# Mutations in a nanobody designed against CspG

The target is cold shock-like protein CspG: MSNSTTGLVKWFNEEKGFGFITQDNGGDDVFVHFRSITSDGFKTLAEGQKVSFEVEQGQKGLQAANVVAL

The starting nanobody, numbered sequentially rather than by an antibody scheme: EVQLVESGGGLVQAGGSLRLFCAASGFRVSERLMAWLRQAPGKRREWVALIYVLGDTNYADSVKDRFTISRDNAKNTVSLQMNSLKPEDTAIYFCARYRRRRVDLWGQGTQVTVSS

Backbone model:
Amino acid sequence: MSNSTTGLVKWFNEEKGFGFITQDNGGDDVFVHFRSITSDGFKTLAEGQKVSFEVEQGQKGLQAANVVAL
Amino acid sequence: EVQLVESGGGLVQAGGSLRLFCAASGFRVSERLMAWLRQAPGKRREWVALIYVLGDTNYADSVKDRFTISRDNAKNTVSLQMNSLKPEDTAIYFCARYRRRRVDLWGQGTQVTVSS
Repeated sequence: MSNSTTGLVKWFNEEKGFGFITQDNGGDDVFVHFRSITSDGFKTLAEGQKVSFEVEQGQKGLQAANVVAL
Repeated sequence: EVQLVESGGGLVQAGGSLRLFCAASGFRVSERLMAWLRQAPGKRREWVALIYVLGDTNYADSVKDRFTISRDNAKNTVSLQMNSLKPEDTAIYFCARYRRRRVDLWGQGTQVTVSS
């Protein structure tokens, strides 16, 4: 079994370094910070990008961990 | 006129420190994603450090914990503090502005040479 899920990037502000993901299986939108993106180099995401990620309960709501662009 | 001007480069021995400065004109550094990149002899330009609009920073693994990017909004400058320098840090260092997932403005670069 996997704790990961998938979704589409709702929006990502590359200058501020954060955005939100819409989960494929429903549920609340999930906050994503650039530091959670696992790619090397410049960490950014595009609107509509398919991603896999883990959902964690953060201080201000759901947040993504181990975000991988698909 | 929109430009970036780097300064502070030079020759330094391994283990030493150097601080680079980038003066911006024609726009405010506080409103843009700003970066330092470098190009070593015979290699492609690589990213070094980023400072985001809200002040978050990100570093290449090779410089993490040794380099610090910072911004002075009043002086409209970006700085790179480089500590514990190694010969492999030898490169031309460029200040850059990111927009739309690419660098849209470069400085002329400042040479940093680290000798053993």

All structures and binding effects here are computed predictions, and none has been tested by experiment.

## Y52S + N58Y + Y98L + R100K

This candidate is predicted to be strongly deleterious. In the starting design, binder Y52 lies against target K16, G17 and F34, N58 meets F34, Y98 meets F42, and R100 forms a backbone hydrogen bond to E14. The candidate cannot be placed reliably on the target. Losing two tyrosine rings may cost packing surface, but no single mutation can be blamed, and the starting sequence remains the working design.

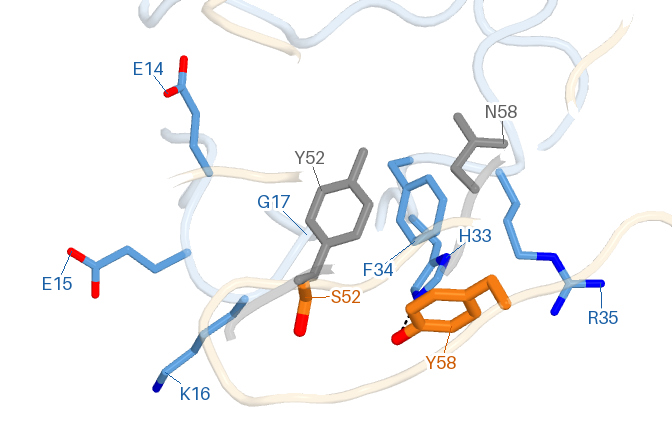
Y52S and N58Y near target E14–G17 and H33–R35, with old side chains in gray, new ones in orange and target residues in blue. These views use one predicted model apiece and draw its polar contacts as dashes; the discussion ignores those that don't recur across predictions.

## D104F

D104F is predicted to strengthen binding greatly. The CDR3 aspartate has no consistent contact with the target, whereas phenylalanine reaches target F42. That loop residue already touches binder L33, L50 and Y98, so the new ring plausibly extends a nonpolar pocket around it.

Other contacts shift too. Binder L33 gains a backbone hydrogen bond to target E15, and Y98 a hydrogen bond to E14. Binder R100 and R101 lose their backbone bonds to E14, R101 leaves target T44, and binder D61 comes close to the like-charged target D40. D104F is carried into the working design.

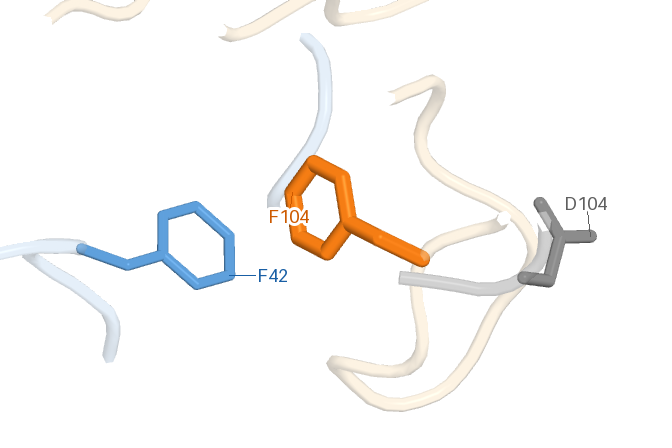
D104F beside target F42.

## R32L

Binding is predicted to weaken sharply with R32L. The CDR1 arginine forms a salt bridge with target E15, which leucine cannot make, and the candidate has no dependable modeled pose. A positive side chain may suit this acidic loop better than a hydrophobic one. R32 stays.

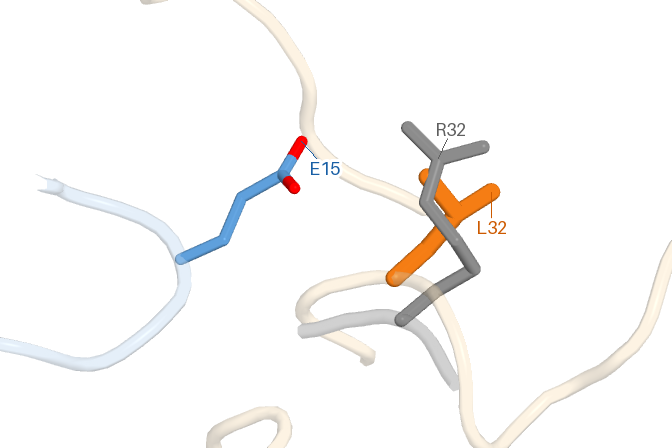
R32L beside target E15.

## R102E

R102E is predicted to be deleterious. In the working design, this CDR3 arginine makes a salt bridge and a backbone hydrogen bond with target E14, bonds to the backbone of L45, and lies against E14, F42, T44 and A46. Glutamate keeps only the contacts with F42 and T44. Elsewhere, binder R32 gains packing against target E15, while L54 loses target K16. Placing a negative charge near E14 is a likely cause of the decline, and the mutation is dropped.

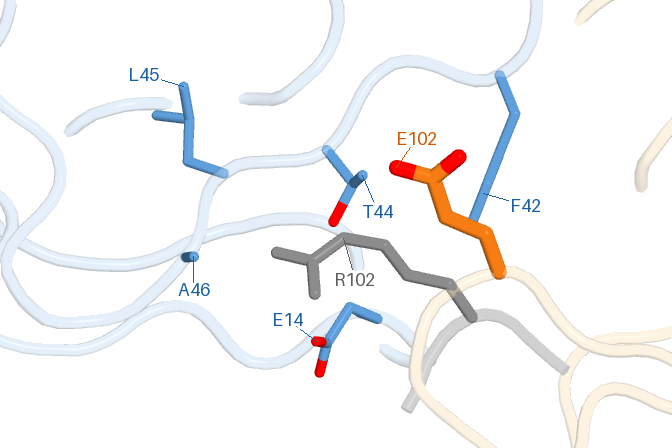
R102E with target E14, F42, T44, L45 and A46.

## R32K + L50F + V53L + N58D

Together, these mutations are predicted to strengthen binding. In CDR2, F50 covers target G41 as well as the F42 that leucine touched. L53 keeps valine's backbone-to-backbone hydrogen bond and packing with target E15, and also reaches K16. D58 stays against target F34 and forms a salt bridge with K43, giving up asparagine's hydrogen bond to the G41 backbone. Binder R101 regains its backbone bond to target E14.

K32 only grazes target E15, so the salt bridge at that position is evidently dispensable in this combination. Broader packing and the new charge pair may account for the gain, though their shares cannot be separated. All four mutations enter the working design.

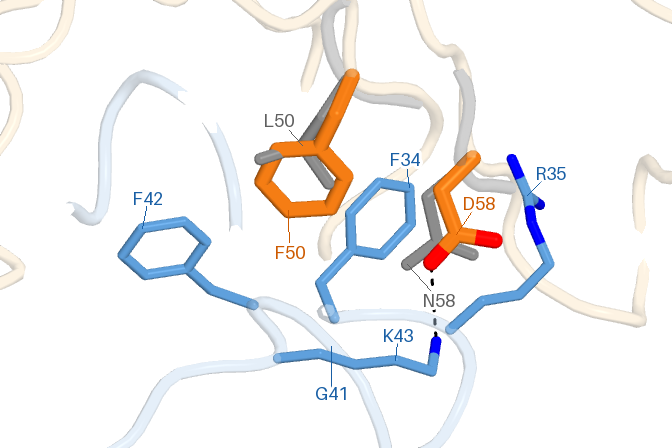
N58D and L50F with target F34, R35, G41, F42 and K43.

## F50M + D58E + Y98K + R102W

This combination is predicted to be highly deleterious, and it yields no trustworthy pose. It replaces binder F50, Y98 and R102, all of which touch target F42, and the latter two also hydrogen bond to E14. It also lengthens the acid that pairs with target K43. Disturbing several sides of the F42 pocket at once may be too much, and the working design is unchanged.

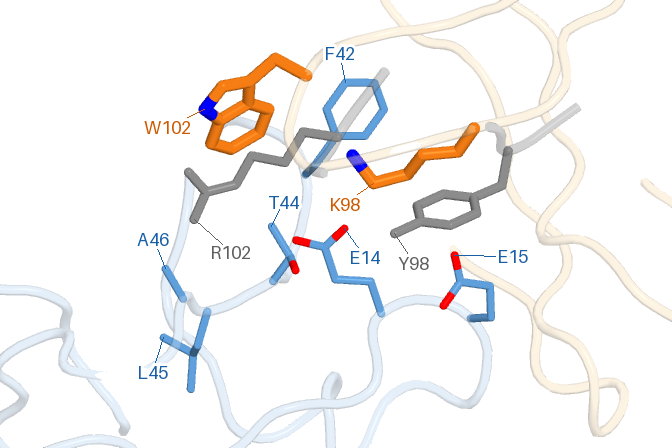
R102W and Y98K with target E14, E15, F42 and T44–A46.

## F50Y

F50Y is predicted to weaken binding substantially. Tyrosine keeps phenylalanine's contacts with target G41 and F42 and adds a hydrogen bond to the F42 backbone. Binder Y52 also gains contact with F42, but framework W47 loses both G41 and F42. Accommodating the hydroxyl may shift the target loop away from W47, at a cost the new bond does not repay. F50 is retained.

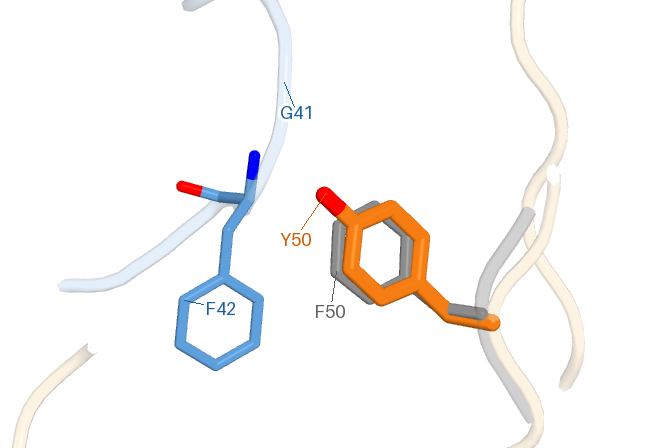
F50Y beside target G41 and F42.

## Y52V + L54R + D58W + Y98H

A large loss of binding is predicted for this candidate. In the working design, binder Y52 rests on target G17 and F34, L54 on K16 and F18, D58 pairs with K43, and Y98 engages E14, E15 and F42. The new arrangement is too uncertain to read contacts from. Arginine near target K16 could be repelled and tryptophan cannot form the salt bridge, but neither effect is isolated. None of the mutations is kept.

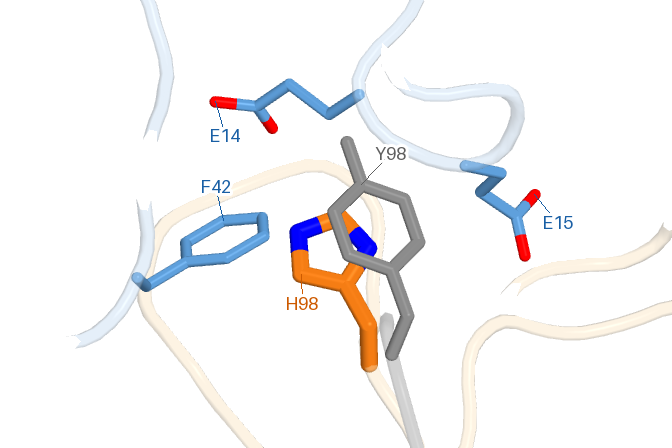
Y98H with target E14, E15 and F42, the candidate laid onto the working design's pose.

## L53I

L53I is predicted to be neutral. Isoleucine preserves the backbone hydrogen bond and packing with target E15 but no longer touches K16, and binder R101 loses its backbone bond to target E14. Those lost contacts appear to matter little here, which suggests some freedom among aliphatic side chains at this position. The working design keeps L53.

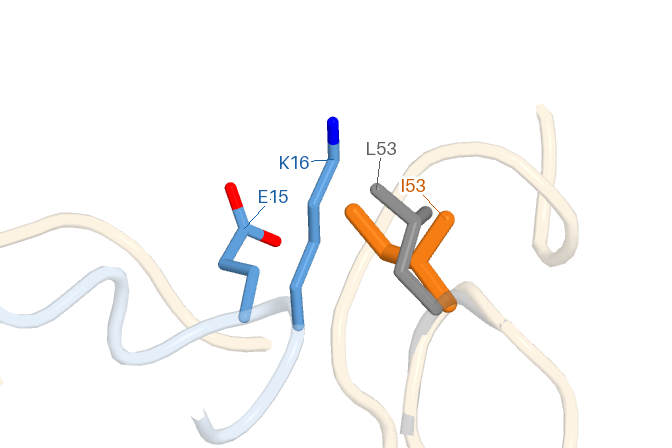
L53I beside target E15 and K16.

## R101G

The predicted effect of R101G is strongly deleterious, although glycine keeps arginine's backbone hydrogen bond to target E14. The changes lie elsewhere: binder L33 loses its backbone bond to target E15, W47 loses F42, and F50 loses G41. In exchange, W47 bonds to the backbone of target D40, Y52 touches F42, and R100 makes a backbone bond to E14.

The local contact does not explain the result. Glycine may loosen CDR3, or the positive charge may help near the acidic target loop. R101 stays.

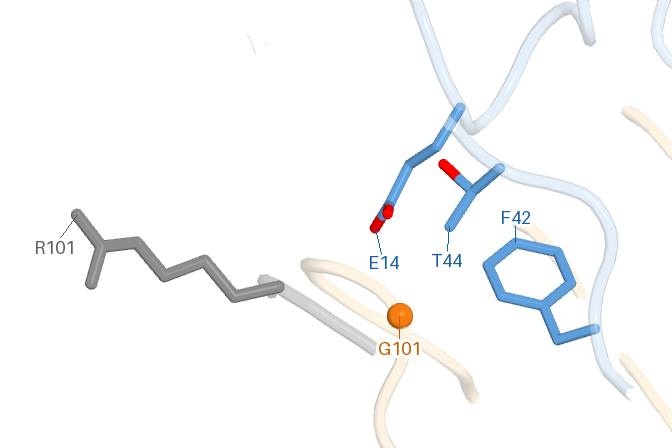
R101G with target E14, F42 and T44, the old binder laid onto the new pose.

## E31D + F50W + Y52V + R102P

These mutations are predicted to weaken binding severely, leaving no well-defined pose. Binder E31 only brushes target E15, but the other positions are more involved. Tryptophan may crowd target G41 and F42, valine offers F34 less surface than tyrosine, and proline lacks the backbone NH with which R102 could bond to E14. Any of these might contribute, and the candidate is set aside.

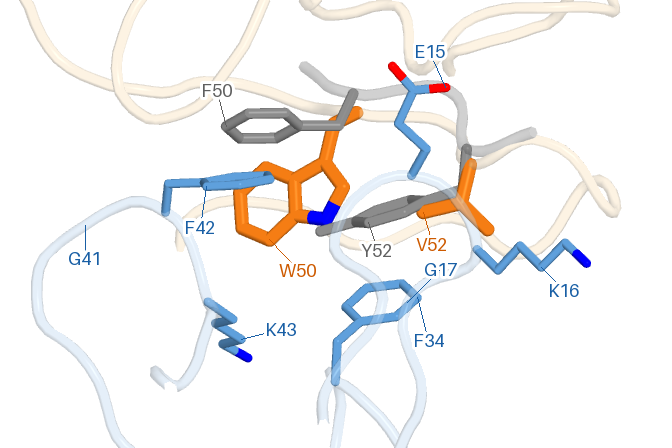
Y52V and F50W with target E15–G17, F34 and G41–K43.

## F104L

F104L is predicted to be markedly deleterious. Phenylalanine touches target F42, while leucine, like the original aspartate, makes no lasting contact with the target. Hydrophobicity alone therefore seems insufficient, and the reach or flat face of the ring is probably what matters. F104 is retained.

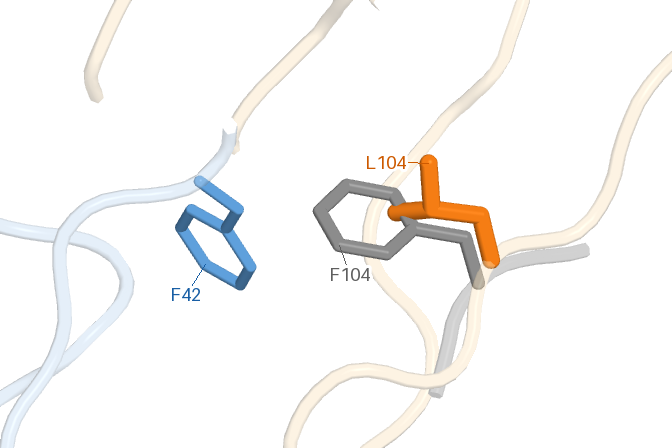
F104L beside target F42.

## E31S + F50L + R101G + R102T

Much weaker binding is predicted for this set, and its position on the target is unresolved. It alters the peripheral E31, returns position 50 to the leucine that did not reach target G41, and removes both arginines whose backbones bond to target E14. R101G was already predicted to be very harmful alone and could account for much of the loss. The working design stands.

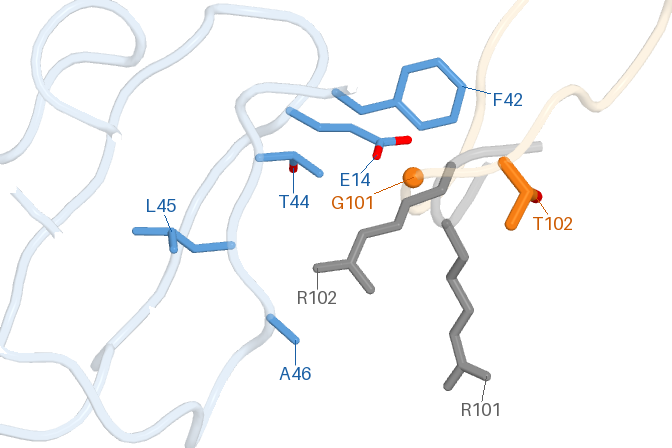
R102T and R101G with target E14, F42 and T44–A46.

## K32N + Y52R + Y98F + R100P

This candidate is predicted to be strongly deleterious and is modeled without a credible pose. Binder K32 and R100 have only marginal contact with target E15 and E14, respectively, but their replacement removes positive charge near those acids. Y52R takes away the ring against target G17 and F34, and Y98F removes the hydroxyl available to bond with E14. The individual effects are unknown, and nothing is carried forward.

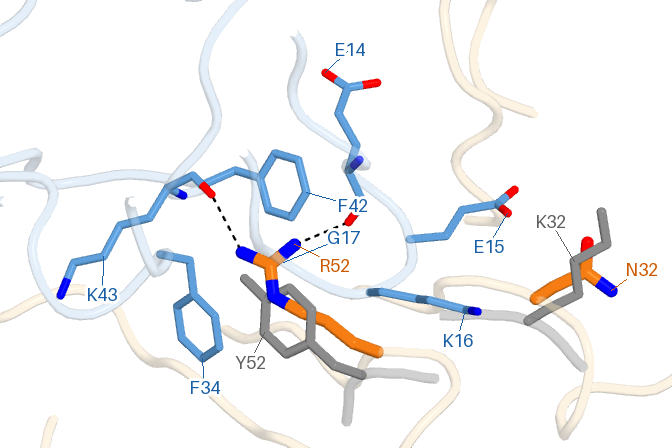
Y52R and K32N with target E14–G17, F34, F42 and K43.

## L53F

L53F is predicted to weaken binding. Phenylalanine keeps leucine's backbone hydrogen bond to target E15 and its packing against E15 and K16, so the contacts do not explain the difference. The larger ring may simply fit less comfortably. L53 stays.

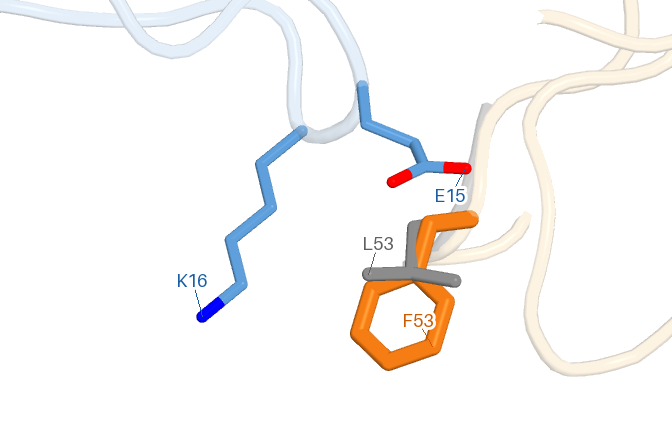
L53F beside target E15 and K16.

## L53E

L53E is predicted to be severely deleterious. Leucine lies against target E15 and K16, and with glutamate no reliable complex emerges. Although K16 could offer an opposite charge, repulsion from E15 and the loss of nonpolar surface probably dominate. The mutation is not adopted.

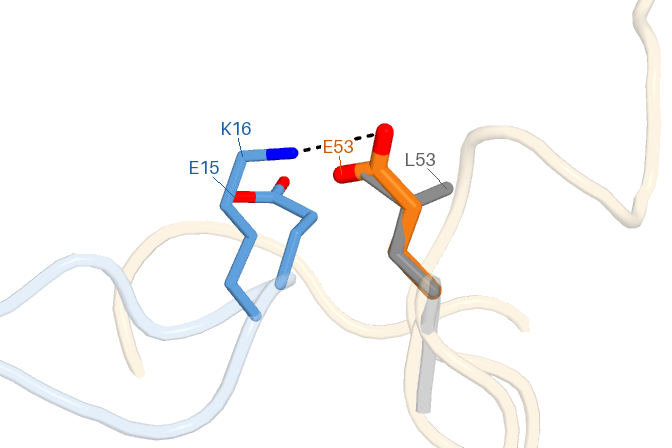
L53E beside target E15 and K16.

## The resulting design and what CspG favors

The best design carries R32K + L50F + V53L + N58D + D104F. It is predicted to bind far more strongly than the start, with a confidently modeled interface.

Its sequence is: EVQLVESGGGLVQAGGSLRLFCAASGFRVSEKLMAWLRQAPGKRREWVAFIYLLGDTDYADSVKDRFTISRDNAKNTVSLQMNSLKPEDTAIYFCARYRRRRVFLWGQGTQVTVSS

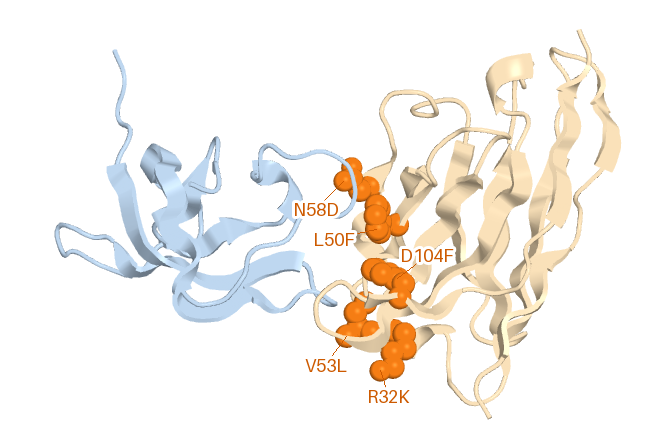
The whole final complex, with the target in pale blue, the binder in pale orange and side chains that differ from the start as orange spheres.

The predictions favor a largely aromatic pocket around target F42, formed by binder L33, W47, F50, Y98, R102 and F104. Phenylalanine at 104 has the clearest support. At 50, phenylalanine is preferred to tyrosine despite the latter's extra hydrogen bond.

Along the target's E14–K16 loop, the models favor backbone hydrogen bonds from binder L33, L53, R101 and R102, along with the bond from Y98 to E14. Arginine suits 101 and 102, a basic residue appears to suit 32, and leucine or isoleucine suits 53.

CDR2 covers the rest of the site. Binder Y52 and L54 lie against target G17 and F34 and target K16 and F18, respectively, while D56 bonds to H33, T57 to R35, and D58 pairs with K43. These positions are never varied alone, so their side-chain preferences are less certain.

The predictions argue against acids at 53 or 102, an aromatic ring at 53, leucine at 32 or 104, glycine at 101, and a hydroxyl on the ring at 50.